The target is a restriction endonuclease, an enzyme that cuts DNA. Its site for this 79-residue minibinder spans several helical segments and their neighbouring loops.

Target sequence: MDTENYGKILKEFENKASLKQAIYRNTTEIFELLKRQLSKTAGRLKHDYGVKDTSVEIDYKENNKFEAQLKFSGDMLMVSMHSNIFNFEPAHSIFQTKYIKDDPSLSYCGVIYIHNFLADSIKYNRLADEGSLIARILINRDKHFMVEGEGALDFLYQDIANNLVTEEKLTDIIERSILFCLASDLVIPPFAQIKEVTLNQKQSMLAASGYPTGKHLGYQFKAEIEQNNNI

Starting binder: SSRAIQLAEIIVMMLLDSLRNQNPSLMILYQWREKLKRHRRESLARAKTERDRRTIRRLFKRAFKALEEEIARKEAEAQ

Computed backbone of the complex, before any changes:
């Protein structure tokens, strides 16, 4: 009796652990590939444009294994990998696809975030320095992916069943992200943003902590409020 | 041109490119129609002049035409 249920427990644990490890490995591998494409894009822009106008800053930097950035013309893309594996809300349309119905484990995903910052805003607003979320890249056990984009990236790679990760598709995502950043109005109206940031800055400065980078800017009122549990 | 027009151009370009290259399902196309309506509303709200709003309406009219044509094509295939 206990051996049958205990055997079922061991099998479920093994299945879940194996699934999570496969997705984590896939996400890590793809994040390394994404960082390579980001670095290559920086090099291309530097070569093709930076020599023409040295006042245009183009710079790639890996902050750590799970975070890298590309500065371009006063903007910054930051890419980061989440450590956890996620699933979709049960109402999500992905569960109506044959691909997921045939194998429900394929709905579990690792996540790569793409954020945009104004480069000077990071220096100025370090205490509330979360950028605007542009997109999430969701990667499953098959190395299939989809993009959940905000703004203009809403129309990109939405069919996880038919999108296998490739270098060309990752480069496409990077280039569209850069185009969106260059075209978008990323500065929140200074009056409203300054008011809320100033209060938060005062509280954080009194705490005198080495406040970590990585917090979002731009769309921050919601994320900042959610993070301010400890104020 | 203005930032409002530049952003609208990028949004429309991305939709048109995605319609051509992503082969989206009918379910996704209906979702994109709703997203495109929202993007048009937001883009018009960013514009500062009526001339810019006219340009933005023209850009989105082109996008909606392409999207509705693809929806009609996929609906006909489903029949």
């Amino acid at each position: 009796m206990d051996t049958e249920n205990y055997g079922k427990i061991l099998k479920e644990f093994e299945n879940k652990a194996s699934l999570k490890q496969a997705i984590y490995r896939n996400t890590t591998e793809i994040f390394e590939l994404l960082k390579r494409q980001l670095s290559k894009t920086a090099g291309r822009l530097k070569h093709d444009y930076g020599v023409k106008d040295t006042s245009v800053e183009i710079d790639y930097k890996e902050n750590n294994k799970f975070e890298a950035q590309l500065k371009f013309s006063g903007d910054m893309l930051m890419v980061s990998m989440h450590s956890n594996i996620f699933n979709f809300e049960p109402a999500h349309s992905i569960f109506q696809t044959k691909y997921i119905k045939d194998d429900p484990s394929l709905s579990y995903c690792g996540v790569i975030y793409i954020h945009n910052f104004l480069a000077d805003s990071i220096k100025y607003n370090r205490l509330a320095d979360e950028g605007s979320l542009i997109a999430r890249i969701l990667i499953n056990r098959d190395k299939h992916f989809m993009v959940e984009g905000e703004g203009a990236l809403d129309f990109l790679y939405q069919d996880i069943a038919n999108n296998l990760v490739t270098e060309e598709k990752l480069t496409d995502i990077i280039e569209r992200s850069i185009l969106f950043c260059l075209a978008s109005d990323l500065v929140i109206p200074p009056f409203a943003q300054i008011k809320e940031v100033t209060l938060n800055q005062k509280q954080s400065m009194l705490a005198a902590s080495g406040y970590p980078t990585g917090k979002h800017l731009g769309y921050q009122f919601k994320a900042e409020i959610e993070q301010n549990n400890n104020i | 041109s203005s930032r409002a027009i530049q952003l609208a151009e990028i949004i429309v370009m991305m939709l048109l490119d995605s319609l051509r290259n992503q082969n989206p399902s009918l379910m996704i196309l209906y979702q994109w129609r709703e997203k495109l309506k929202r993007h048009r509303r937001e883009s018009l709200a960013r514009a500062k002049t009526e001339r810019d709003r006219r340009t933005i309406r023209r850009l989105f009219k082109r996008a909606f035409k392409a999207l509705e044509e693809e929806i009609a094509r996929k609906e006909a295939e489903a029949q």

At the start, the binder's first helix lay against target residues including A152, F155, R176 and A183, while its second met S93, D154, F155 and Q158. All structures and binding effects described here were computed rather than measured. Each variant carried substitutions in the binder and was compared with the reference, the best design up to that point.

With H to S at position 39, in the second helix, computed binding stayed about the same. Histidine had touched target G151 and F155 and hydrogen-bonded to D154, whereas serine only grazed F155. Binder R38 also lost its salt bridge to D154, suggesting that neither polar link contributed much. The starting design remained the reference.

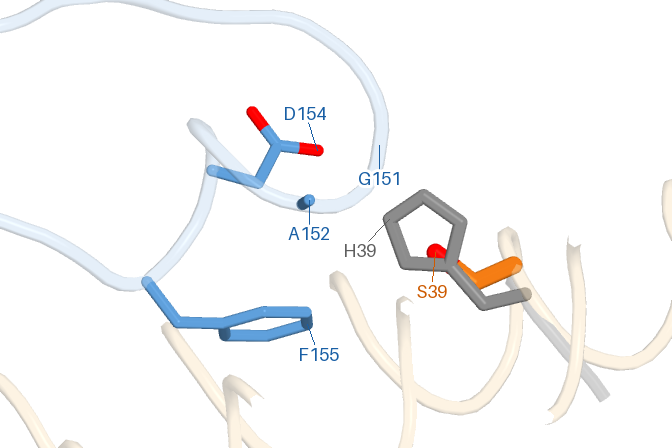
H to S at position 39, with the old side chain gray, the new one orange, and target G151, D154 and F155 blue. Each close-up shows one of several predicted models, with close polar atoms joined by dashes; the text follows the consensus of the predictions, so the two can differ.

M to F at position 14, in the first helix, was predicted to strengthen binding greatly. Methionine had rested against target A152 and R176; phenylalanine kept both and also reached L153 and L179. Its broad, rigid ring probably filled this largely hydrophobic patch better. This variant became the reference.

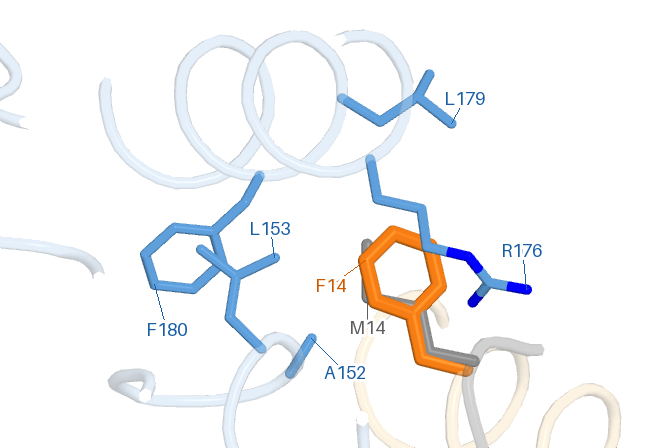
M to F at position 14, beside target A152, L153, R176 and L179.

After F to I at position 14, the modelled interaction got much weaker. Of the ring's target partners, isoleucine retained only A152. Hydrophobicity alone seemed insufficient without the reach to span the patch, and F14 was kept.

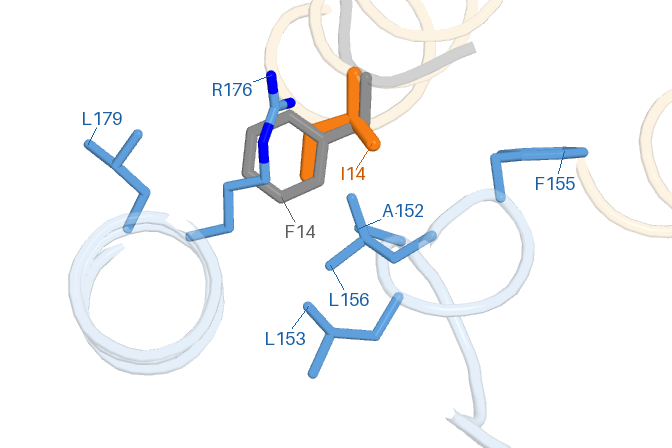
F to I at position 14, beside target A152, L153, R176 and L179.

A variant combining I to L at position 10 with L to F at position 15 was predicted to bind more tightly. Binder I10 had only brushed target A152 and A183, but leucine, which branches farther from the backbone, settled against A152, L179 and F180. Position 15 still met target F155, now with an aromatic ring. Either change could explain the gain, and both were carried forward.

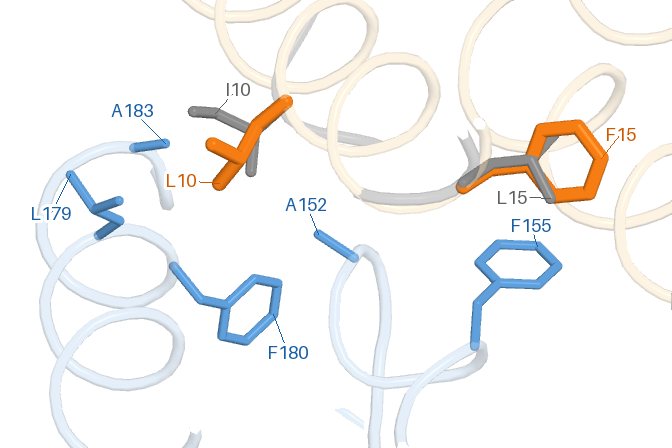
I to L at position 10 and L to F at position 15, near target A152, F155, L179 and F180.

Computed binding went up with Q to R at position 6 and W to F at position 32. In the first helix, arginine just reached target A183, where glutamine had made no lasting contact. In the second, phenylalanine lay against target F155 and Q158, as tryptophan had. Binder D17 added packing against target R176, but the contacts offered no clear explanation. Both substitutions joined the reference.

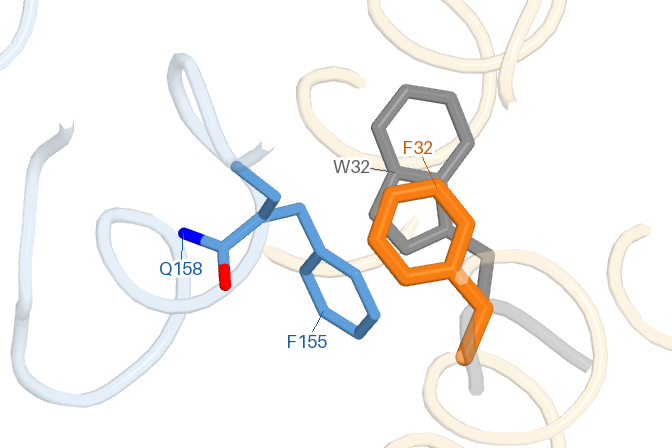
W to F at position 32, beside target F155 and Q158.

S to V at position 18, in the first helix, left predicted binding essentially unchanged. Valine gave up serine's hydrogen bond to the backbone of target F155 but packed against both F155 and L156, perhaps an even trade. The reference kept serine.

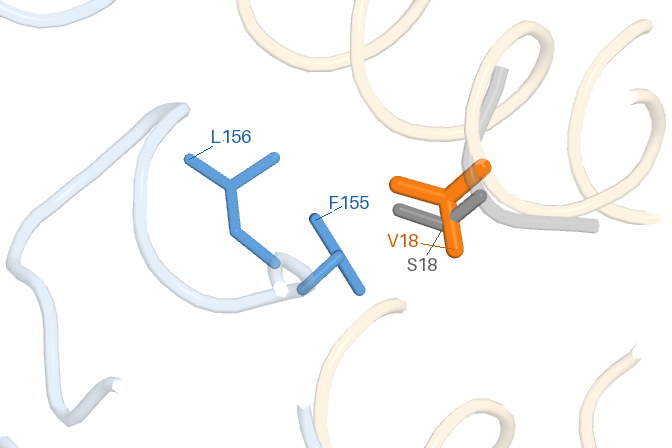
S to V at position 18, with target F155 and L156.

Pairing S to Y at position 18 with E to M at position 42 made little difference to computed binding, and neither was kept. Tyrosine extended along target F155, Y157 and Q158, hydrogen-bonding to the backbone of Q158 instead of F155. Binder F14 lost touch with target L153, possibly offsetting this. Position 42, in the second helix, stayed off the interface.

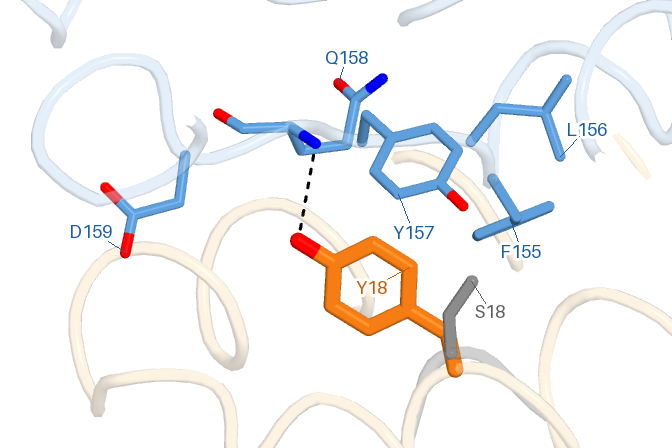
S to Y at position 18, alongside target F155, Y157 and Q158.

The modelled interaction held steady with F to N at position 32 and H to N at position 39. Binder N32 still touched target F155 and replaced packing against Q158 with a hydrogen bond, while N39 lost most of histidine's contacts. The new bond may have compensated in part. The reference stood.

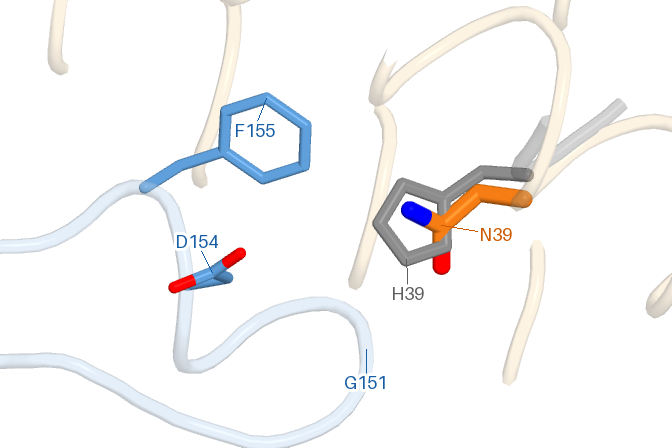
H to N at position 39, near target G151, D154 and F155.

D to W at position 17 together with R to L at position 38 was predicted to leave binding much as it was. Salt bridges to target R176 and D154 disappeared, and leucine found no partner. Tryptophan, however, spread from the first helix over target L156, Y157 and R176, so packing may have replaced charge pairing. Neither substitution was retained.

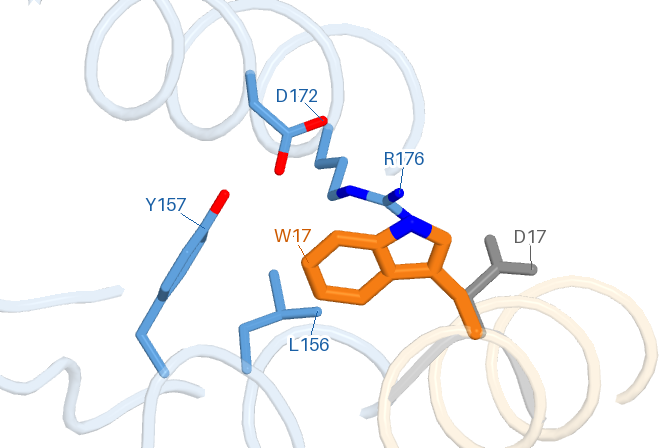
D to W at position 17, with target L156, Y157 and R176.

With A to V at position 4 and H to N at position 39, computed binding hardly moved, and the reference stayed. Position 4 made no stable target contact in either form. Asparagine again gave up histidine's hydrogen bond to target D154, further evidence that this bond was dispensable.

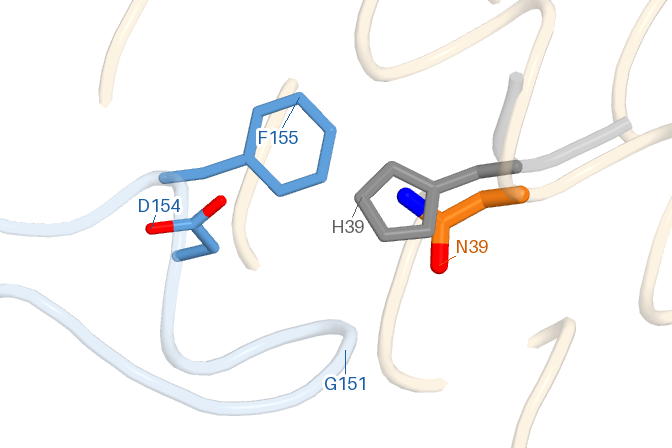
H to N at position 39, beside target G151, D154 and F155.

A variant carrying S to T at position 18 and K to R at position 48 was predicted to bind about as tightly as the reference. Threonine only skimmed target F155 and L156 and lacked serine's hydrogen bond, apparently at little cost. Position 48, in a loop, engaged the target with neither side chain. Both substitutions were dropped.

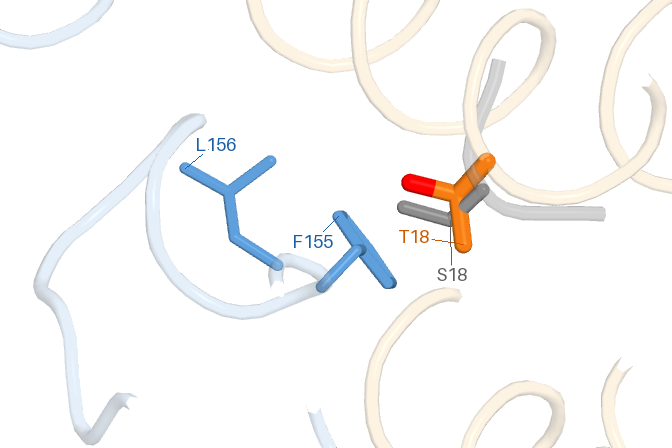
S to T at position 18, near target F155 and L156.

R to N at position 38 had no appreciable effect on computed binding and was not kept. It removed the second-helix arginine's salt bridge to target D154 without altering other contacts. Such bridges often yield little because both charges also interact favorably with water.

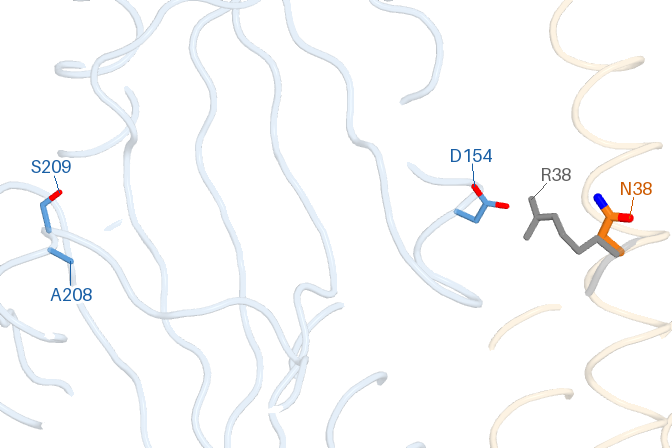
R to N at position 38, with target D154, A208 and S209.

Predicted binding stayed level after Q to V at position 22 and E to A at position 42. Valine lost glutamine's packing against target Y157, and position 42 still had no partner. This contact between the first helix and the target loop therefore seemed to add little. The reference was unchanged.

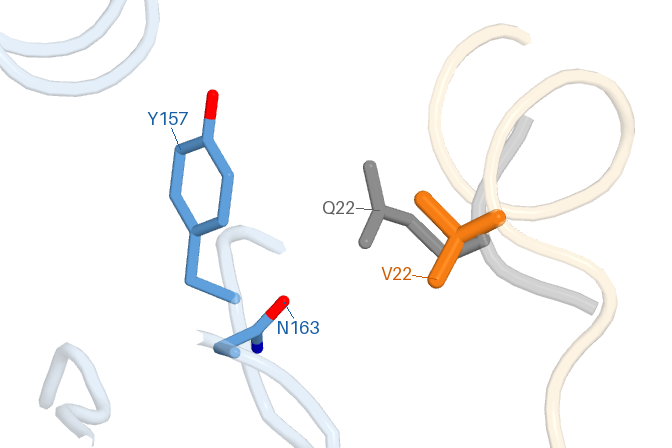
Q to V at position 22, near target Y157 and N163.

D to E at position 17 left the modelled interaction about as strong as before. The longer glutamate preserved the negative charge and the salt bridge to target R176, though not aspartate's packing against it. Aspartate stayed.

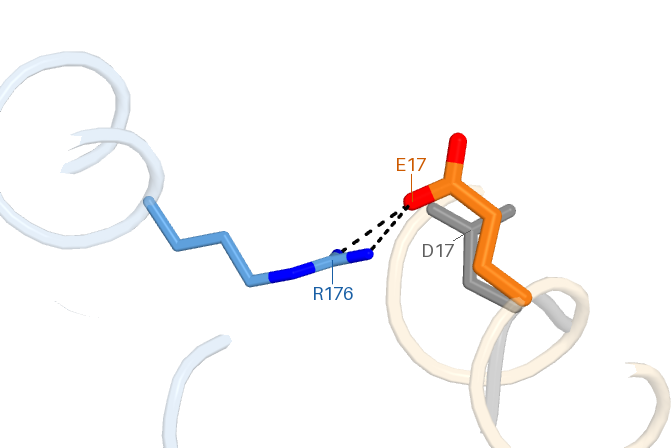
D to E at position 17, beside target R176.

S to W at position 18 combined with E to I at position 42 was predicted to diminish binding sharply. Tryptophan lost serine's hydrogen bond and only grazed target F155, Y157 and Q158. Elsewhere, binder L10, D17 and M27 lost packing against target A152, R176 and S93, respectively. Since tyrosine had been tolerated, the larger double ring may have exceeded the available room. Position 42 remained out of contact, but its effect was not isolated. The variant was set aside.

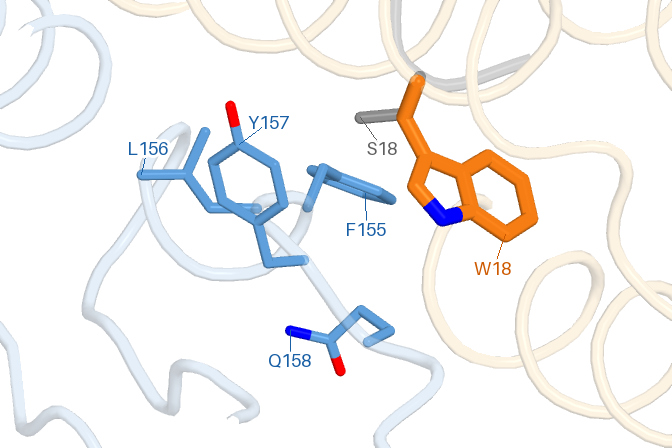
S to W at position 18, alongside target F155, Y157 and Q158.

For L to S at position 16 with N to D at position 21, computed binding was much the same. Neither first-helix position held a target contact before or after, which probably explained the result. Neither substitution was adopted.

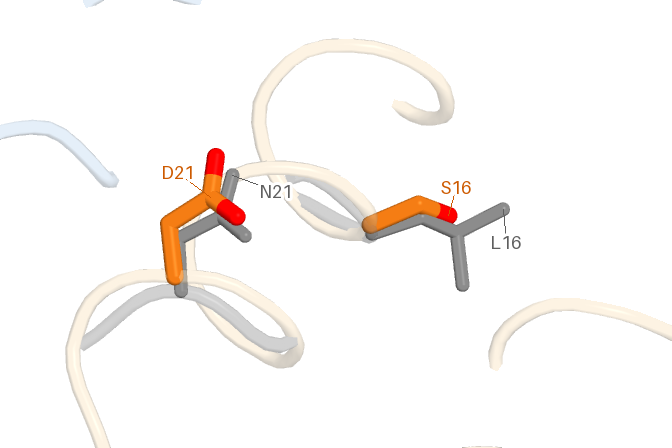
L to S at position 16 and N to D at position 21, with no target residue close enough to show.

R to K at position 6 plus S to A at position 18 scarcely altered predicted binding, leaving the reference in place. Lysine lost arginine's faint contact with target A183, and alanine merely brushed F155. Once more, serine's hydroxyl appeared unnecessary.

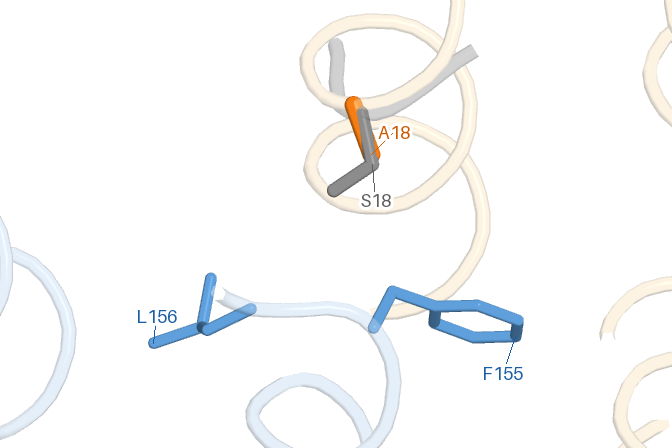
S to A at position 18, with target F155 and L156.

Computed binding went down with L to F at position 10 and I to E at position 11. Phenylalanine kept target L179 and gained A183 but lost A152 and F180. Glutamate touched target G151 as well as isoleucine's partner A152, placing a charge against residues unable to balance it. A poorly fitting ring, the cost of stripping water from that charge, or both may have been responsible. Neither was kept.

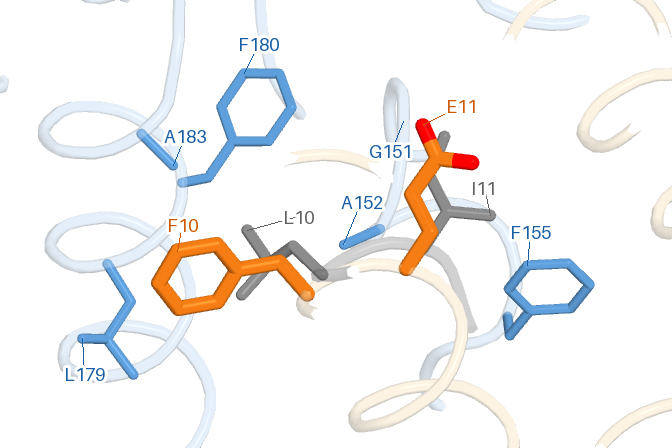
L to F at position 10 and I to E at position 11, near target G151, A152, L179, F180 and A183.

The best design overall combined Q to R at position 6, I to L at position 10, M to F at position 14, L to F at position 15 and W to F at position 32. It was predicted to bind far more tightly than the start, with a confidently modelled interface.

Final binder: SSRAIRLAELIVMFFLDSLRNQNPSLMILYQFREKLKRHRRESLARAKTERDRRTIRRLFKRAFKALEEEIARKEAEAQ

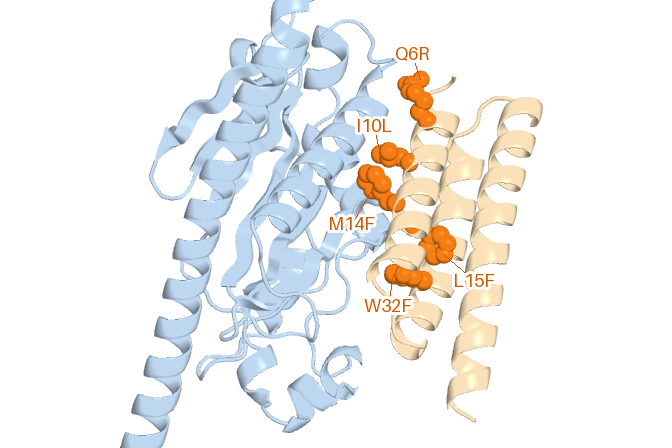
The final complex, with the target pale blue, the binder pale orange and the substituted side chains as orange spheres.

For this target, the predictions favor well-fitted hydrophobic packing. The clearest preference is phenylalanine at binder position 14, spanning target A152, L153, R176 and L179. They also favor leucine at position 10 beside an uncharged isoleucine at 11, and phenylalanines at 15 and 32 around target F155, although these were tested only in pairs of substitutions. The polar contacts of binder positions 17, 18, 22, 38 and 39 appear replaceable. The predictions argue against a short, branched side chain at 14, tryptophan at 18 together with isoleucine at 42, and phenylalanine at 10 together with glutamate at 11.